Side-chain changes in a minibinder against a bacterial DUF559 protein

The target is a bacterial DUF559 domain-containing protein.

Target sequence: MQRKWIFARKLRNEATDAEQHLWRYLRREQLAGFKFRRQYPIAGYIVDFVCLSARLVLELDGGQHLDALSYDIKRTQALESEGYRVLRFWNDDVLLRREAVLEEVLRHLPRGDEGG

Starting minibinder: SARAERLLRLRMFLLVKARALFDERFPGDDDVDFMILPDVEGGTLTAKFYVGKSDDPVIERTYTADEVEAIIADPSGAELRALLARLDAIRRAR

Modelled complex:
Amino acid sequence: MQRKWIFARKLRNEATDAEQHLWRYLRREQLAGFKFRRQYPIAGYIVDFVCLSARLVLELDGGQHLDALSYDIKRTQALESEGYRVLRFWNDDVLLRREAVLEEVLRHLPRGDEGG
Amino acid sequence: SARAERLLRLRMFLLVKARALFDERFPGDDDVDFMILPDVEGGTLTAKFYVGKSDDPVIERTYTADEVEAIIADPSGAELRALLARLDAIRRAR
């Protein structure tokens, strides 16, 4: 009986924790000097994180709704039509494999070329 | 459910309005931040505001869906502007 309630509570807590966990390493331009914002409205959607200068959106996913698939497709298409790239990460990856997540984000940020 | 859909729509409108007022008051400022979290089962939205590197909010306000609707409908933005002024004062005191 209690297992179902504990499971649902755990999933909600992981989503909150994952968002705060990743933000701790994105805020204050810590990631290669790029400014990230969280819960930012773009194209009629609220994105989890965005670097506006790099047009890079980060989305955290806990896999909560199967019927949200069409919403996610429309969301991604709208963001891409505005020139944004969308990266999606599982909440577990953020919580348990943060360094790999940050390395993937860095791979999609513009590199400063020498002389540039 | 219809109740959850309403709450999430209200979160979108509240966040859009709050972001606009926030950016007006703190243009390009990295020392302050905010977020709006839904409690779908409880039917509430919680606004949390942060200063500096702390993970703990310095301002936290929880609203019912009806209260959020009133905040959004107020063209003066009085509730949000009061929260942002309070945030600014807390930042300056540090």

All structures and effects here are computed rather than measured, and each outcome reflects how a predicted interface is rated.

The first design changes the binder's Arg11→Asn and gives a predicted loss against the starting sequence, which remains the parent until something improves on it. Arg11 sits on the first helix and only grazes the target's Gln39 and Ile46. With the shorter, neutral asparagine, the binder cannot be placed reliably on the target, which such light contacts do little to explain.

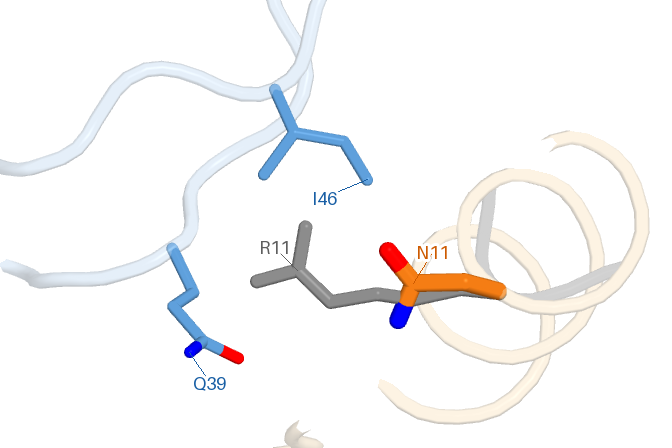
Arg11→Asn laid onto the parent's pose, with the old side chain in gray, the new one in orange and the target's Gln39 and Ile46 in blue. Here and below, any dashes link polar atoms that lie close in one sampled model; only those that persist from model to model count as bonds in the text.

Arg11→Lys also comes out as a predicted loss. Lysine keeps the positive charge and much of the length, yet the binding mode is again uncertain. Charge alone is apparently not enough to replace arginine in this parent.

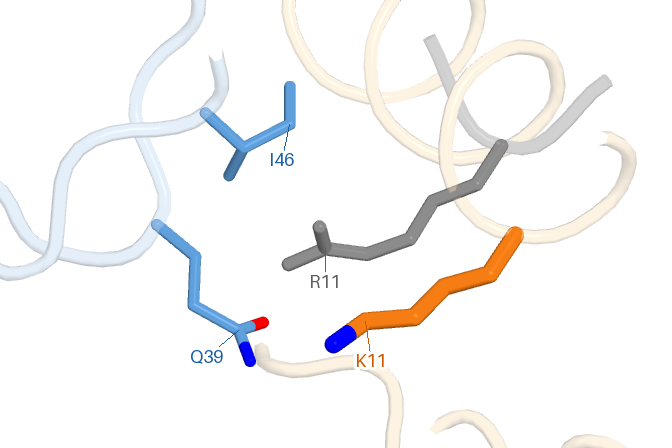
Arg11→Lys beside the target's Gln39 and Ile46.

With Asp55→Glu, the prediction is a loss. In the parent, this binder loop residue forms salt bridges with the target's Arg24 and Arg27. Glutamate carries the same charge one methylene farther out, so the pairing may depend on reach, although the new complex is too uncertain to confirm that.

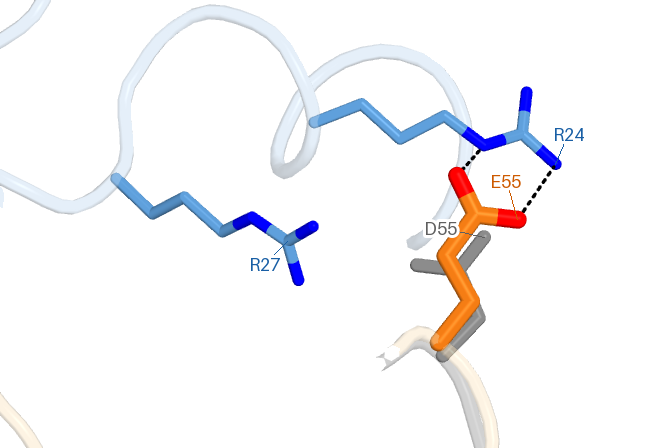
Asp55→Glu with the target's Arg24 and Arg27.

Arg19→Asp produces a large predicted loss. From the binder's first helix, Arg19 hydrogen bonds to the backbone of the target's Arg38 and lies against its Tyr40 and Pro41. Aspartate is much shorter and cannot donate a hydrogen bond from its charged side chain. No dependable complex emerges, and one plausible reading is that a carboxylate is poorly suited to a spot beside two rings and a backbone carbonyl.

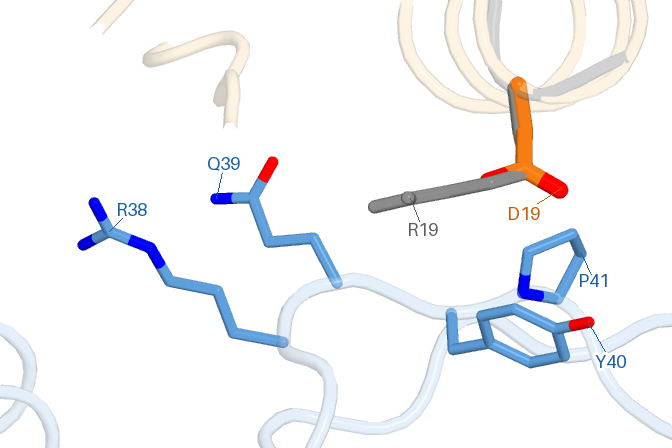
Arg19→Asp laid onto the parent's pose, with the target's Arg38, Gln39, Tyr40 and Pro41.

A predicted loss follows from Asp30→Trp. The binder's Asp30 lies in a loop against the target's Arg28, Glu29 and Lys35, making a salt bridge to the lysine while sitting close to the like charge of the glutamate. Tryptophan would remove that repulsion, but it also gives up the salt bridge and brings a bulky ring into a charged patch. That seems a poor trade, and the binder's placement becomes unclear.

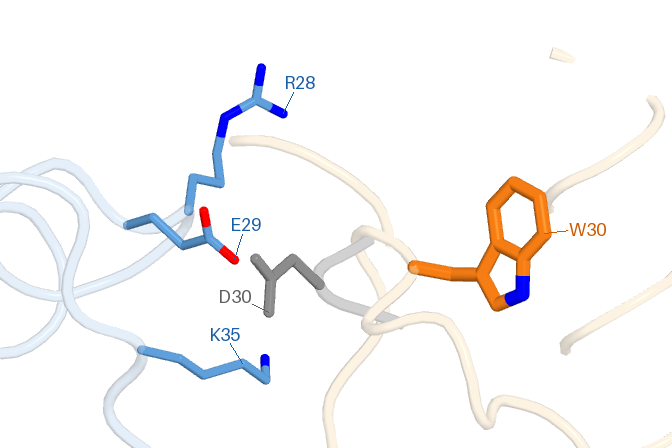
Asp30→Trp near the target's Arg28, Glu29 and Lys35.

Back on the first helix, Arg11→Tyr is a predicted loss. There is no trustworthy arrangement in which to see whether the ring reaches the target's Gln39 or Ile46. The starting sequence is still the parent, and it is more sensitive at position 11 than its contacts would suggest.

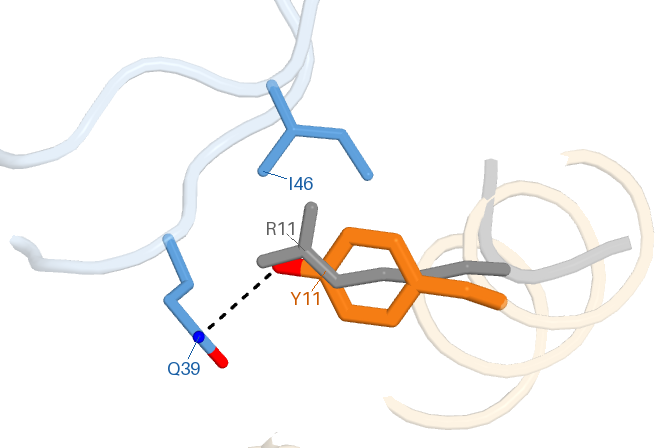
Arg11→Tyr with the target's Gln39 and Ile46.

Met12→Tyr produces a large predicted gain and becomes the new parent. Methionine, on the binder's first helix, rests on the target's Gly44, Tyr45 and Ile46. Tyrosine keeps those contacts, extends to the target's Pro41 and hydrogen bonds to the Gly44 backbone. Glycine has no side chain to shield its backbone, so this patch probably suits a residue that can both cover the neighboring nonpolar surface and offer a polar tip.

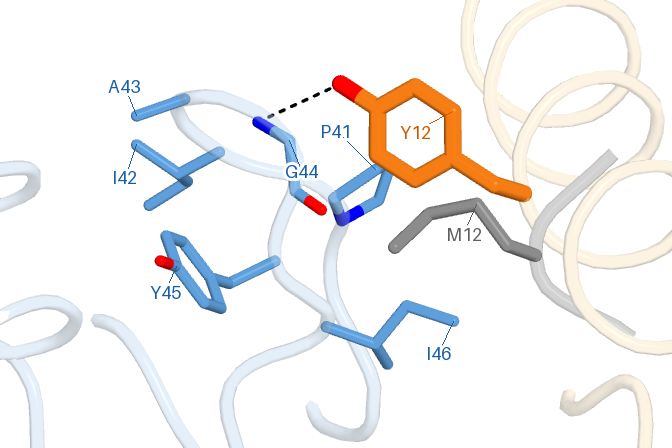
Met12→Tyr against the target's stretch from Pro41 to Ile46.

Arg19→Asn + Met35→Gln gives a predicted gain, and both changes are carried forward. In the Tyr12 parent, the binder's Arg19 lies close to another positive charge, the target's Arg37. Asparagine replaces that repulsion with a hydrogen bond and stays against the target's Tyr40. Unlike the earlier aspartate, it is neutral and can both donate and accept hydrogen bonds.

On the binder's first strand, Met35 touches the target's Arg38 and Gln39, whereas glutamine keeps only Arg38. Nearby, the binder's Asp33 picks up a hydrogen bond to the target's Trp23. Relief of the charge clash is a reasonable explanation, but neither change is tested alone, so the credit belongs to the pair.

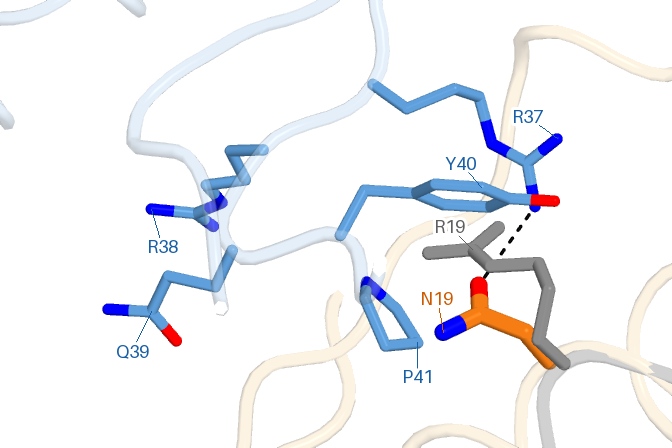
Arg19→Asn with the target's residues from Arg37 to Pro41.

On this parent, Arg11→Tyr leaves the prediction essentially unchanged, and Arg11 stays. The arginine now hydrogen bonds to the target's Gln39 and leans on its Ile46, and tyrosine does both as well. Other contacts are traded: the binder's Leu8 meets the target's Phe7, for example, while its Asp55 loses a hydrogen bond to the target's Gln20. The same change was a loss earlier, which suggests that an interface better anchored elsewhere can be more tolerant here.

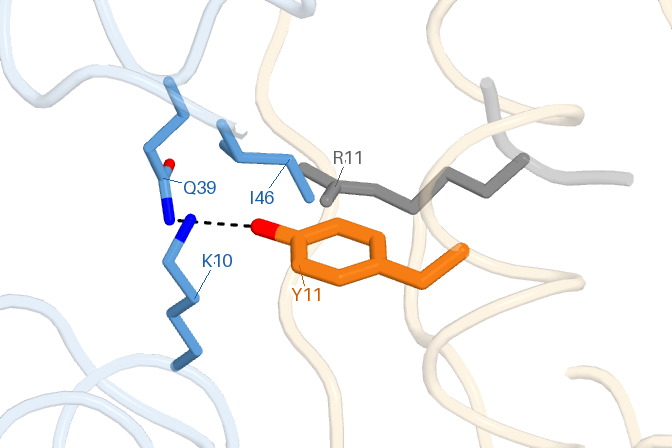
Arg11→Tyr with the target's Lys10, Gln39 and Ile46.

Leu37→His results in a predicted loss. Either side chain, on the binder's first strand, only brushes the target's Gln39, so the local contact does not explain it. The binder's Asn19 and Ile36 gain hydrogen bonds to Gln39, but its Tyr12 loses the bond to the target's Gly44, and its Arg11 and Leu15 come away from the target's Ile46 and Pro41, respectively. The cost may lie in how the first helix is seated.

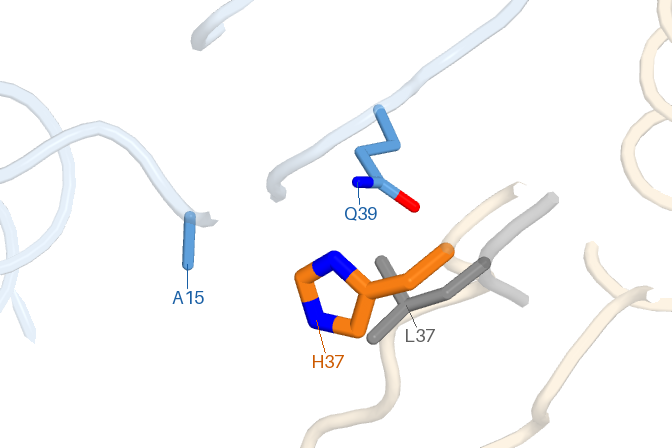
Leu37→His near the target's Ala15 and Gln39.

For Tyr12→Ala, a loss is predicted. Alanine scarcely reaches the target's Ile46 and gives up the rest of tyrosine's contacts, including the hydrogen bond. The binder's Leu15 shifts from the target's Pro41 to Gln39, its Asn19 picks up contacts with both, and its Arg11 leaves Ile46. These rearrangements apparently cannot make up for the missing ring.

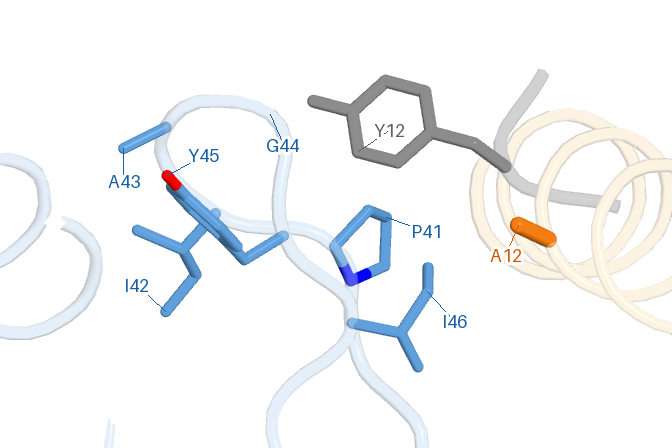
Tyr12→Ala facing the target's residues from Pro41 to Ile46.

Tyr12→Thr + Gln35→Lys brings a large predicted loss. Threonine retains only the contact with the target's Ile46, and its helix neighbors rearrange as they do with alanine. The binder's Lys35 finds a salt bridge to the target's Glu19 and a hydrogen bond to its Gln20, but also puts a positive charge beside the target's Arg38. Both the lost packing and the repulsion could contribute, and this design cannot separate them.

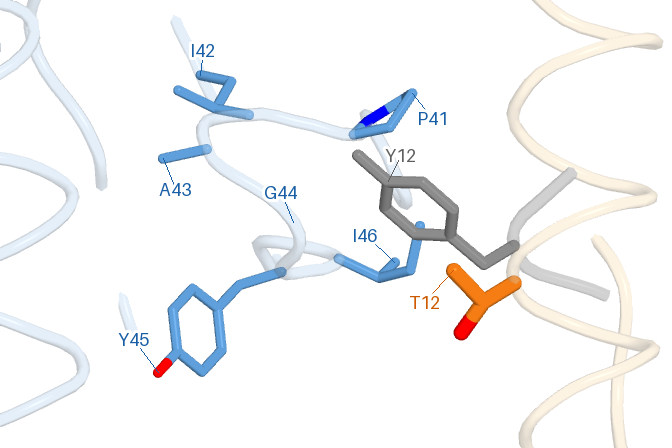
Tyr12→Thr beside the target's segment from Pro41 to Ile46.

Asp29→Val brings a predicted gain and joins the parent. This binder loop residue hydrogen bonds through its backbone to the target's Lys35 both before and after, so the contacts do not account for the result. A branched, uncharged side chain might favor a useful loop shape, but that is conjecture.

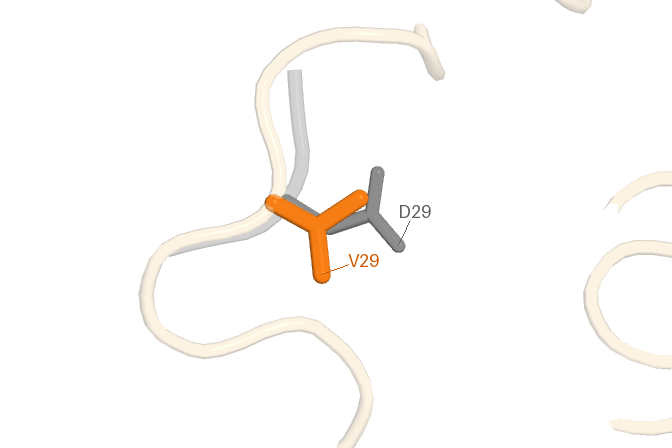
Asp29→Val, with no target residue near enough to be drawn.

Combining Tyr12→Leu + Ile36→Thr leads to a large predicted loss. Leucine touches the target's Gly44 and Ile46 but misses Pro41 and Tyr45, and it has no hydroxyl for the backbone hydrogen bond. On the binder's first strand, threonine turns a faint contact with the target's Gln39 into backbone and side-chain hydrogen bonds, while the binder's Asn19 and Phe22 gain contacts with the target's Arg37. Removing tyrosine is a likely contributor given the alanine result, though Thr36 may carry its own cost.

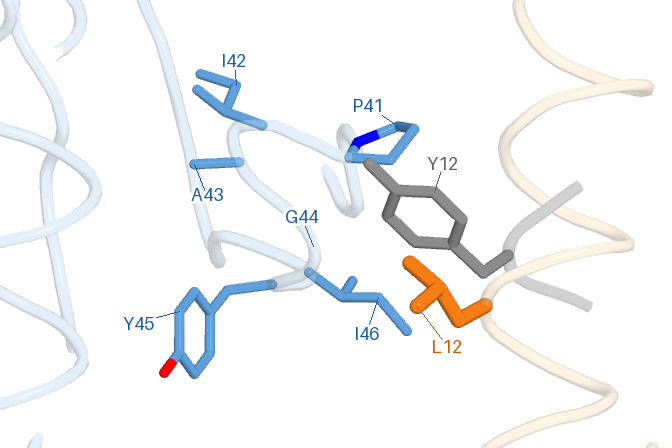
Tyr12→Leu with the target's residues from Pro41 to Ile46.

Asp33→Ile shows a large predicted loss. Asp33, on the binder's first strand, rests against the target's Trp23, hydrogen bonds to it and forms a salt bridge with the target's Arg38. Isoleucine's side chain can make neither polar interaction, which is probably why the binder no longer settles into a convincing position.

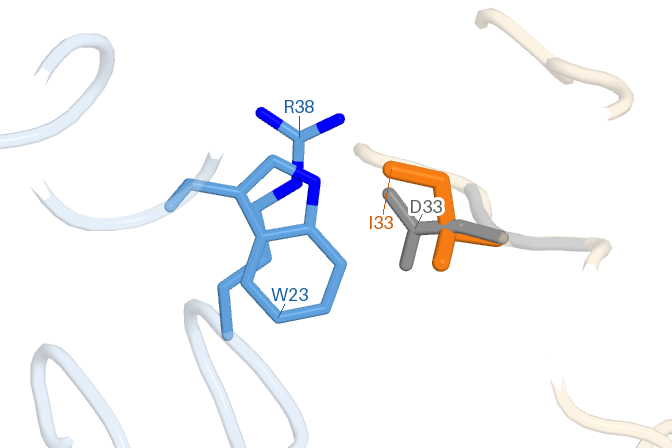
Asp33→Ile laid onto the parent's pose, with the target's Trp23 and Arg38.

With Leu15→Glu + Asp88→Glu, the predicted loss is large. The binder's Leu15, on the first helix, covers the target's Pro41 and Ile46, while Asp88 on its third helix has no consistent contact with the target. Putting a charge against that nonpolar patch is the more obvious suspect, but the changes come together and yield no reliable complex to inspect.

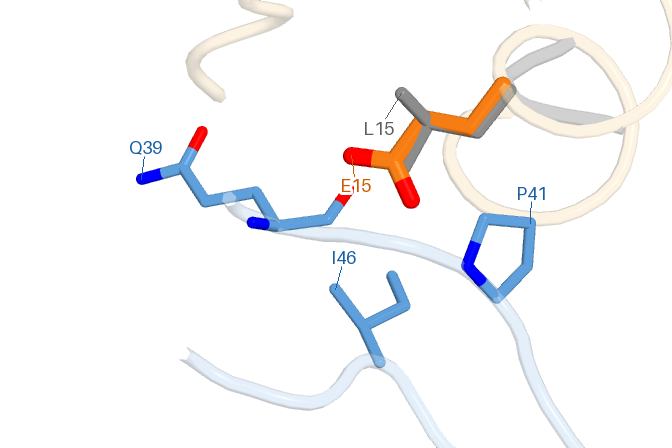
Leu15→Glu laid onto the parent's pose, with the target's Gln39, Pro41 and Ile46.

Asp33→Trp registers as a predicted loss. Tryptophan still lies against the target's Trp23, but the hydrogen bond and the salt bridge to the target's Arg38 are gone, and the binder's Gln35 also loses contact with Arg38. Contact between the rings may explain why this costs less than isoleucine. Both results point to the value of aspartate's polar interactions.

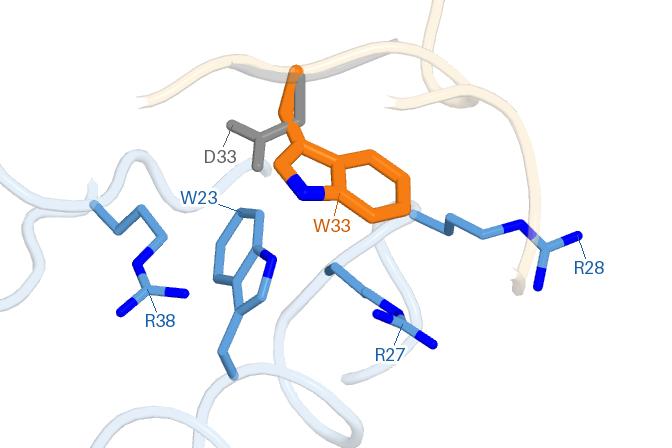
Asp33→Trp among the target's Trp23, Arg27, Arg28 and Arg38.

Gln35→Glu gives a predicted loss, so glutamine stays. Glutamate keeps the contact with the target's Arg38 and adds a salt bridge to it. The binder's Leu15 and Asn19 gain contacts too, but its Arg11 lets go of the target's Gln39 and Ile46, and its Tyr12 comes off the target's Pro41. An attractive local charge pair seems to be outweighed by what the helix gives up.

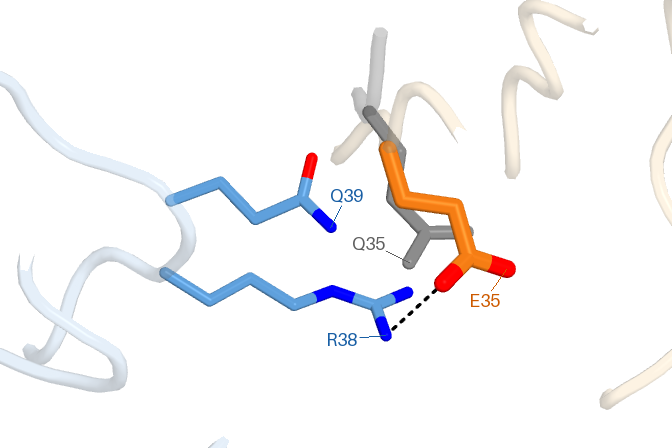
Gln35→Glu beside the target's Arg38 and Gln39.

The best design overall carries Met12→Tyr + Arg19→Asn + Asp29→Val + Met35→Gln. It shows a large predicted gain over the start, and its interface is modelled with confidence.

Final sequence: SARAERLLRLRYFLLVKANALFDERFPGVDDVDFQILPDVEGGTLTAKFYVGKSDDPVIERTYTADEVEAIIADPSGAELRALLARLDAIRRAR

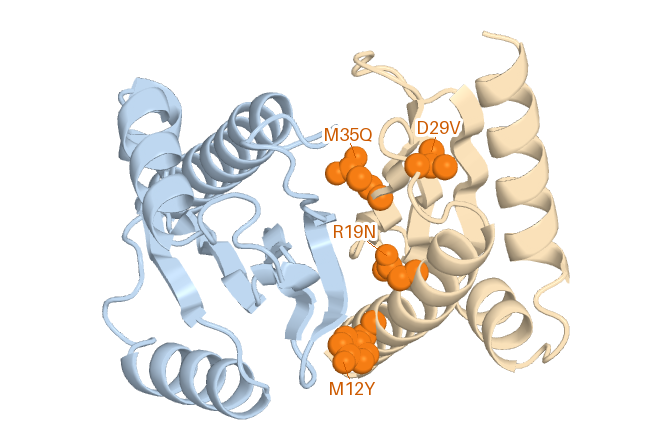
The whole final complex, with the target in pale blue, the binder in pale orange and the side chains that differ from the start as orange spheres.

Against this target, the predictions favor a helix that covers the patch formed by the target's Pro41, Gly44, Tyr45 and Ile46. Binder position 12 does best with tyrosine, which combines broad packing with a hydrogen bond to the target backbone, and the nonpolar Leu15 and Val16 complete that face. Arginine is the safest choice at binder position 11, where tyrosine is tolerated only in an improved parent. Neutral amides at positions 19 and 35 are favored as a pair, next to the target's Tyr40 and Arg38, and valine is preferred to aspartate at position 29 for reasons the contacts leave open.

Around that patch, the predictions favor well-placed aspartates facing the target's arginines. The binder's Asp33 serves the target's Trp23 and Arg38, and its Asp55 pairs with the target's Arg24 and Arg27, where even glutamate falls short. The binder's Asp23 also pairs with the target's Arg37, though no change tests it. On the binder, the things to avoid are smaller side chains at 12, hydrophobic replacements at 33, tryptophan at 30, histidine at 37, and acids at 19, 35 and probably 15. A new salt bridge or hydrogen bond is no assurance of a predicted gain when the helix loses its packing on the target's Pro41 and Ile46.